# An antibody Fv at the surface of an MqsA family antitoxin

Target, a bacterial MqsA family antitoxin from a type II toxin-antitoxin system: MIMECVICKHGKTKPGFVTVTLERDNCIIILKQVPADVCENCGEYYLSELVTETVLTKAEDAVNKGSEVEIIRYVA

Starting antibody Fv: VH: QITLKESGPTLVKPTQTLTLTCTFSGFSLSKAISKESWIRQPPGKALEWLASIEFPIFQSYNPSLKSRLTVTKDTSKNQVVLTMTNMDPVDTATYYCARVAGQILSYWGQGTLVTVSS VL: DIQMTQSPSSLSTSVGDRVTITCRASQDISDNLAWYQQKPGKAPKLLIYDASKLASGVASRFSGSGSGTDFTFTISSLQPEDVATYFCQQRSGLRPTFGQGTKLEIK

The predicted pose of the binder on its target:
């Protein structure tokens, strides 16, 4: 868990949730309620390795289905 | 301190392909999710977003320029690369790379002027 | 796409004066608007985000207000170092769009 933000170096991170928006080709993927550590000063967010893998898997599944837009809850 | 620096040719002939590299210092592209953007500004005109990339395989492009743009990210080299094909004199602009933090473009490179002329 | 219309396009005023610049969005963007300062030959610098929040290290004479479609940027007392072009950016959509800028000069 990152306690001090490595980007702004002025804030601390705390657990929270973010919306992650990804695009590839003609597919737009919006993942809502993604668990993250979020800097209280600059808003940078940091995903754990497991959360990152889940985000990538969900996003690639959407692209492979040929979707144009998918809005996905992380937990759902 | 985090810095971004654009590098590449400053003069390009019409029809040639432009390749610009953004190199990051003070921050590793491999340690966290990061979103980087390329933005250009023609002399005396408004900023225009070109492309963004998050992870090496998720990228988005300005629809009016999409057929001419490719953005890649190499986290091992700490670099983001923009390629723009079929350059024209109207593409003369200062090209910036920028990093998105908290949904805003918080960190910008100094920019590089690219002139397209014969 | 969300169009940003900024006014005035240029402004010439005196040190110490209050400066007001406006941006109008073509659709409701809530408070998802940023203001930037750009000096000649330099990269843009973020001043205001989320319509009214001051970025870290930015002088308190800068402020922003508004929500929805109409936004205002204010310099309470113009200083010589504030000569620059100022522009807004919306970030409500998937693709950022920018106002055309306001060139601020001192008489």

In the starting model, heavy-chain F55 and F58 lie on a largely hydrophobic patch around target L22 and L56. Heavy-chain I2, F27 and Y107 surround target I7, while salt bridges join heavy-chain R99 to target E44 and light-chain R95 to target E23.

All structures and outcomes here are computed predictions, not experimental measurements. Numbering is sequential along each chain.

## CDR-H2 and the target helix

With heavy-chain I57R, the binder likely ranks above the starting design. The isoleucine only grazes target R24 and E60. The arginine forms a salt bridge with E60 on the helix, rests against R24 and makes a backbone hydrogen bond to it, while heavy-chain F58 also reaches E60. These gains appear to outweigh the closeness of two positive charges, and the edit is carried forward.

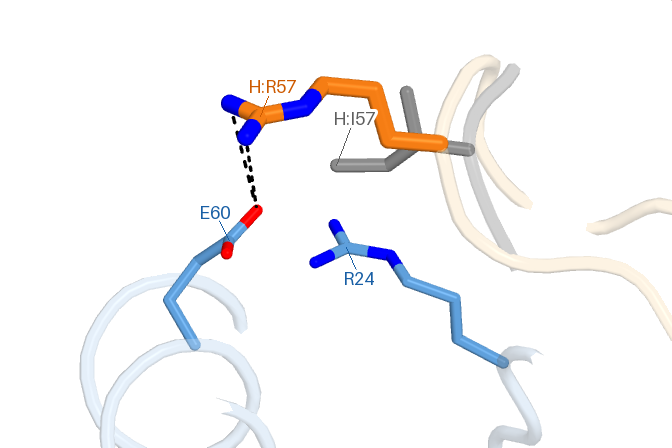
Heavy-chain I57R with target R24 and E60, showing the old side chain in gray, the new one in orange and target residues in blue. Throughout, dashed lines are the polar contacts of just the one model drawn; a bond that most other predictions lack is treated as absent in the text.

## CDR-H1, CDR-H3 and the light-chain loops

When heavy-chain I33A and I104R are both present, the hold on the target is predicted to loosen. Beforehand, I33 lies against target Y45 and L47, and I104 has no stable contact. The variant cannot be placed reliably on the target, so its contacts offer no explanation. The pair is set aside.

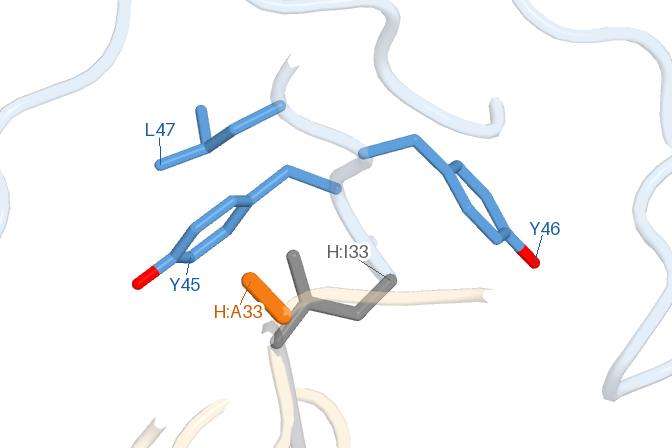
Heavy-chain I33A with target Y45, Y46 and L47.

Should heavy-chain S34G and light-chain L33V be made, recognition is expected to improve. Neither original residue engages the target; afterwards G34 brushes target E44 and V33 stays clear. Heavy-chain G26 gains a backbone hydrogen bond to target K9, heavy-chain K35 bonds to the backbone of target T21, and heavy-chain A32 meets target I7, although heavy-chain I33 leaves target L47. Glycine may let CDR-H1 settle differently, but the effects of the two edits cannot be separated. Both are kept.

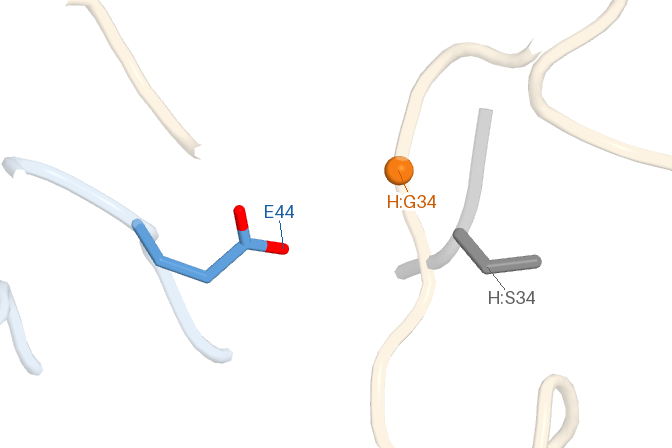
Heavy-chain S34G with target E44.

With heavy-chain I104R alone, the variant is predicted to bind better than the best design so far. Where isoleucine makes no lasting contact, arginine hydrogen-bonds to the backbone of target E40 and N41 and lies along N41 and C42. Its length and hydrogen-bond donors seem to suit this loop, and the edit is kept. This casts suspicion on I33A in the earlier pair, although the surrounding design has since changed.

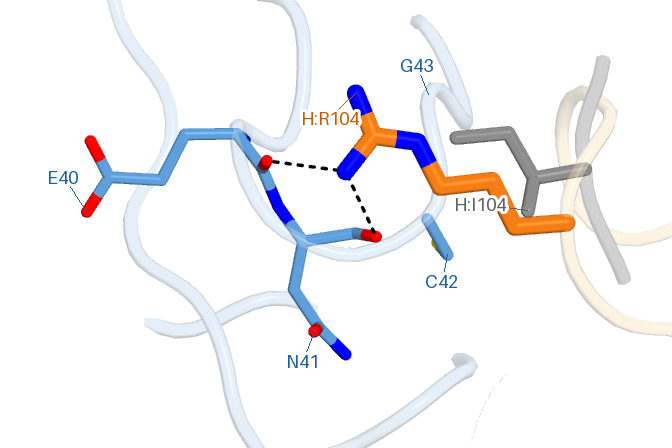
Heavy-chain I104R with target E40, N41, C42 and G43.

Provided light-chain S92F is the only edit, predicted binding stays about the same. Neither serine nor phenylalanine engages the target from this CDR-L3 position, so the ring apparently finds nothing to cover. Serine is retained.

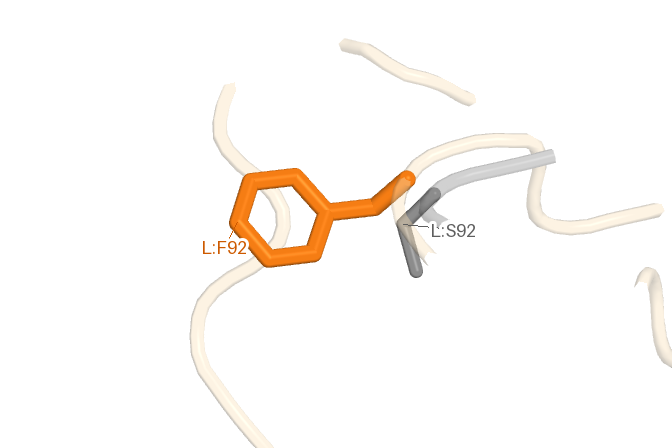
Light-chain S92F, with no target residue near enough to draw.

Should heavy-chain P56F and light-chain L94V be made, modelled recognition deteriorates sharply. Position 56, in CDR-H2, has no steady partner on the target with either residue. In CDR-L3, the shorter valine keeps the leucine's contacts with target T21 and I28 but loses E23, and heavy-chain S60 loses its hydrogen bond to that same glutamate. Either edit could be responsible, and neither is kept.

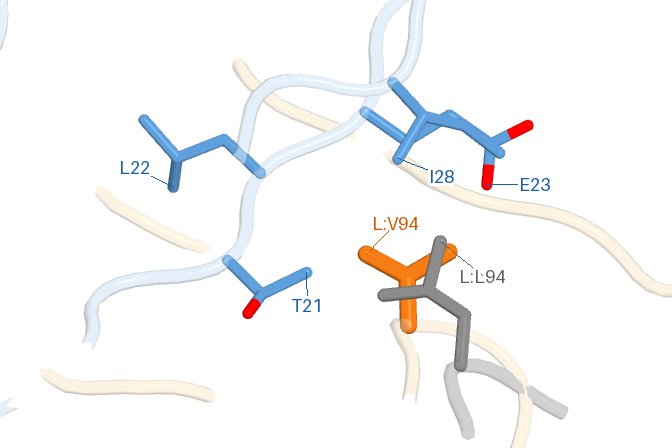
Light-chain L94V with target T21, L22, E23 and I28.

## The CDR-H3 and CDR-H2 backbones

With heavy-chain G102N, the binder likely ranks far below the best design so far. The CDR-H3 glycine makes a backbone hydrogen bond to target E44; asparagine instead bonds to the backbone of target C42 and touches G43. Salt bridges disappear between heavy-chain R57 and target E60, and between light-chain R95 and target E23. The added side chain may shift the whole interface, and glycine stays.

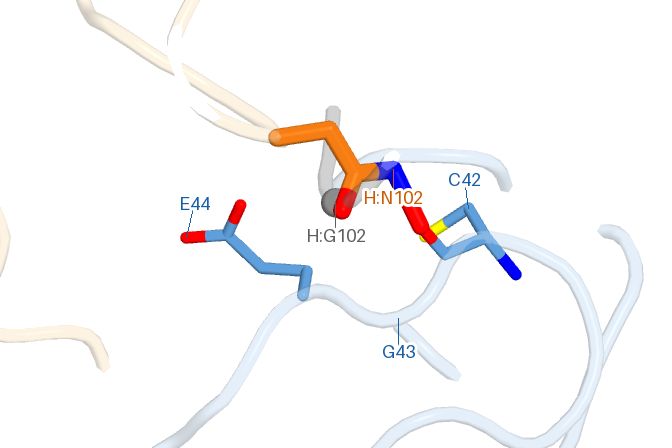
Heavy-chain G102N with target C42, G43 and E44.

When heavy-chain P56F is present by itself, the predicted hold loosens greatly. The position still makes no steady contact, yet hydrogen bonds are lost from heavy-chain K35 to target T21 and from heavy-chain S60 to target E23, and heavy-chain F58 leaves target E60. Proline probably maintains the shape of CDR-H2, and it is retained. This edit could account for the earlier paired loss, leaving the effect of light-chain L94V unresolved.

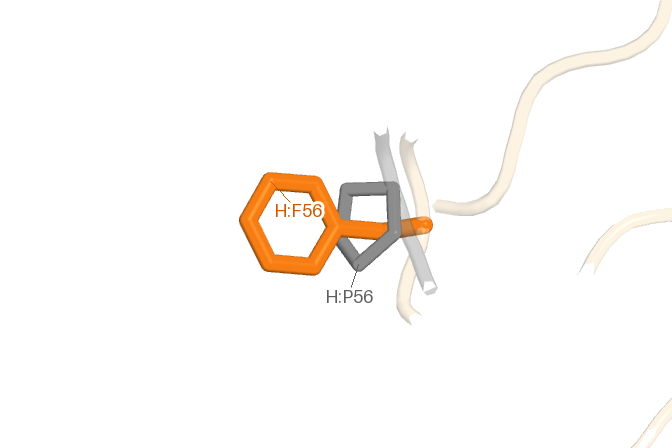
Heavy-chain P56F, with no target residue near enough to draw.

## Around CDR-H1

Should heavy-chain A32G be made, recognition is predicted to deteriorate. Removing the methyl group ends this residue's contact with target I7, and heavy-chain K35 loses its bond to target T21. New packing of heavy-chain F27 against target V6 and heavy-chain I33 against target L47 apparently does not compensate. Alanine stays.

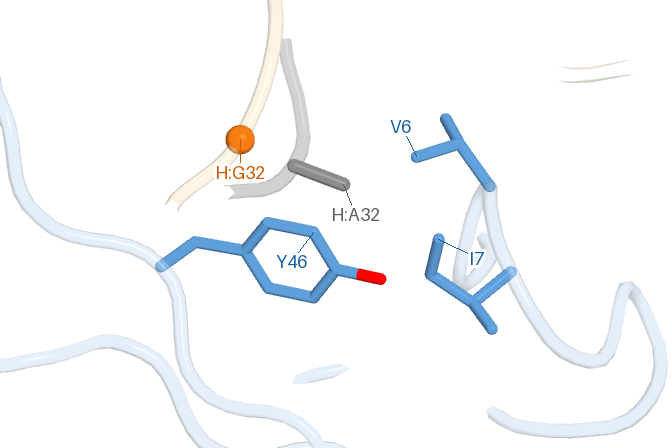
Heavy-chain A32G with target V6, I7 and Y46.

With heavy-chain A32G and light-chain S92F together, the variant likely ranks below the best design so far. The contact changes seen with A32G alone recur, and F92 remains unengaged. In addition, target Y45 gains packing from heavy-chain I33 but loses its hydrogen bond with heavy-chain E54. The single-edit variants point to A32G as the cause, and neither edit is kept.

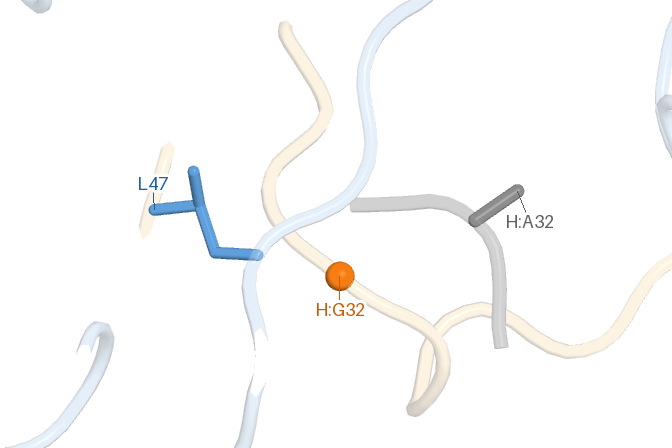
Heavy-chain A32G with target L47, the old binder superimposed on the new pose.

Once heavy-chain K35R is present, the hold on the target is expected to weaken greatly. Lysine hydrogen-bonds to the backbone of target T21, whereas arginine finds no stable partner. Heavy-chain A32 and I33 gain packing along target Y45 to L47, but heavy-chain R57 loses packing with target R24, as does heavy-chain F58 with target I29 and E60. Since the charge is unchanged, the bulkier end of arginine is the probable obstacle. Lysine is retained.

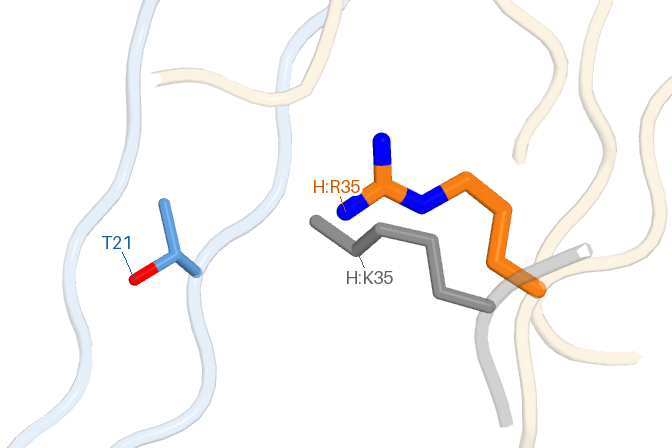
Heavy-chain K35R with target T21.

Should heavy-chain K31T be made, predicted recognition continues essentially unaltered. Both residues only skim target Y46, suggesting that the lysine's length and charge add little here. The edit is not carried forward.

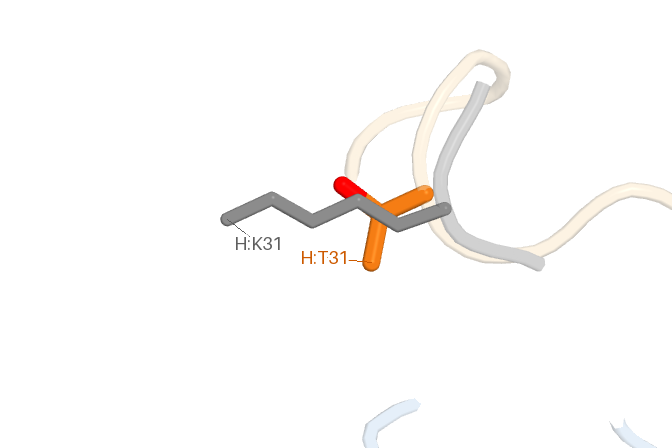
Heavy-chain K31T, with no target residue near enough to draw.

## The target strands and the hydrophobic patch

With heavy-chain I33A and G102N, the binder likely falls far below the best design so far. A33 settles against target Y45, which I33 only grazes, but N102 trades the glycine's backbone bond to target E44 for glancing contacts. Heavy-chain F55 gains target V20, L47 and V55, while heavy-chain K35 and E54 lose their hydrogen bonds to target T21 and Y45. G102N alone gives a large loss too, so the contribution of I33A is uncertain. Both are dropped.

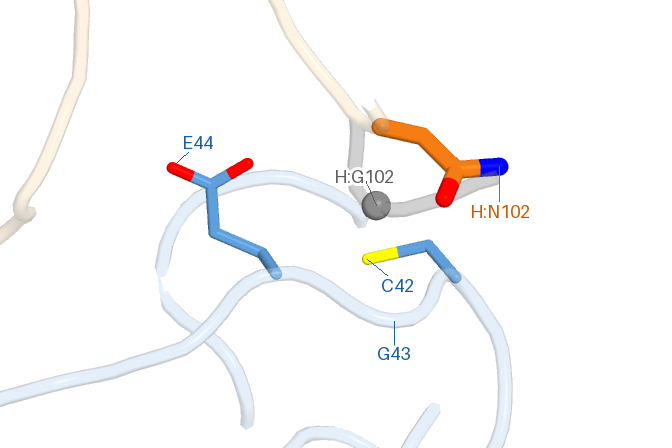
Heavy-chain G102N in the paired variant, with target C42, G43 and E44.

When heavy-chain F58T is present, the modelled hold loosens greatly. The phenylalanine spans target L22, R24 and I29 on the strands and L56, A59 and E60 on the helix. The variant yields no reliable arrangement of the complex, but a small, partly polar threonine presumably cannot cover that surface. Phenylalanine stays.

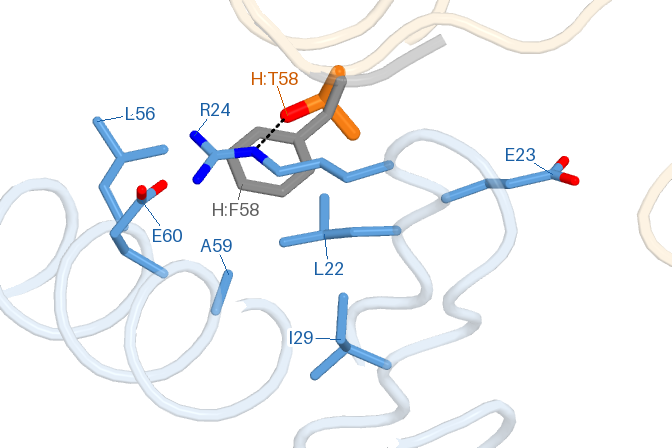
Heavy-chain F58T with target L22, E23, R24, I29, L56, A59 and E60.

Should heavy-chain F58S be made, recognition is predicted to deteriorate sharply. Serine is smaller still, and again the binder cannot be positioned with confidence. Both replacements suggest that this patch needs a large nonpolar side chain, and the edit is discarded.

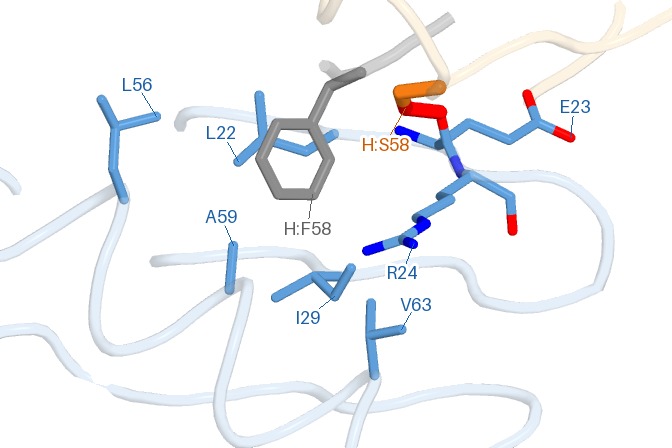
Heavy-chain F58S with target L22, E23, R24, I29, L56, A59 and V63.

## The whole interface

The best design overall carries heavy-chain S34G, I57R and I104R with light-chain L33V. It is predicted to bind far better than the starting design, with moderate confidence in the modelled interface.

Final design: VH: QITLKESGPTLVKPTQTLTLTCTFSGFSLSKAIGKESWIRQPPGKALEWLASIEFPRFQSYNPSLKSRLTVTKDTSKNQVVLTMTNMDPVDTATYYCARVAGQRLSYWGQGTLVTVSS VL: DIQMTQSPSSLSTSVGDRVTITCRASQDISDNVAWYQQKPGKAPKLLIYDASKLASGVASRFSGSGSGTDFTFTISSLQPEDVATYFCQQRSGLRPTFGQGTKLEIK

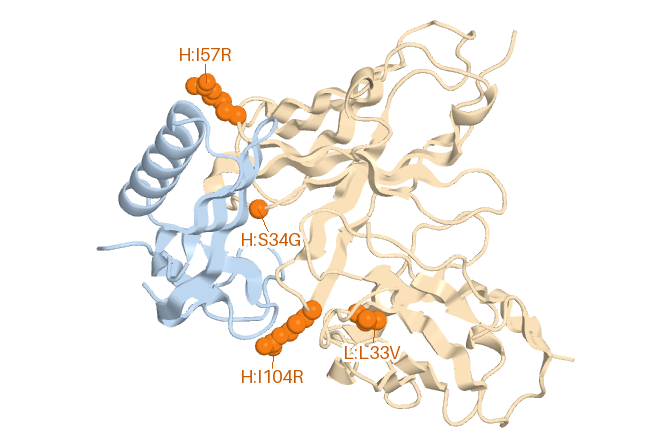
The final complex, with the target in pale blue, the binder in pale orange and side chains that differ from the start as orange spheres.

The predictions favor a hydrophobic center with polar contacts around it. Aromatic heavy-chain F55 and F58 cover the patch around target L22 and L56, while heavy-chain I2, F27, A32 and Y107 enclose target I7. Arginine suits heavy-chain position 57, where it reaches target E60, and position 104, where it bonds to the backbone of target E40 and N41. Heavy-chain R99 and light-chain R95 complement target E44 and E23, and lysine is preferred at heavy-chain position 35 for the backbone of target T21.

The models also favor retaining heavy-chain P56 and G102, probably for loop shape and close approach; heavy-chain G34 is supported only together with light-chain V33. On the heavy chain, they argue against small polar residues at 58, phenylalanine at 56, asparagine at 102, glycine at 32 and even the conservative exchange to arginine at 35.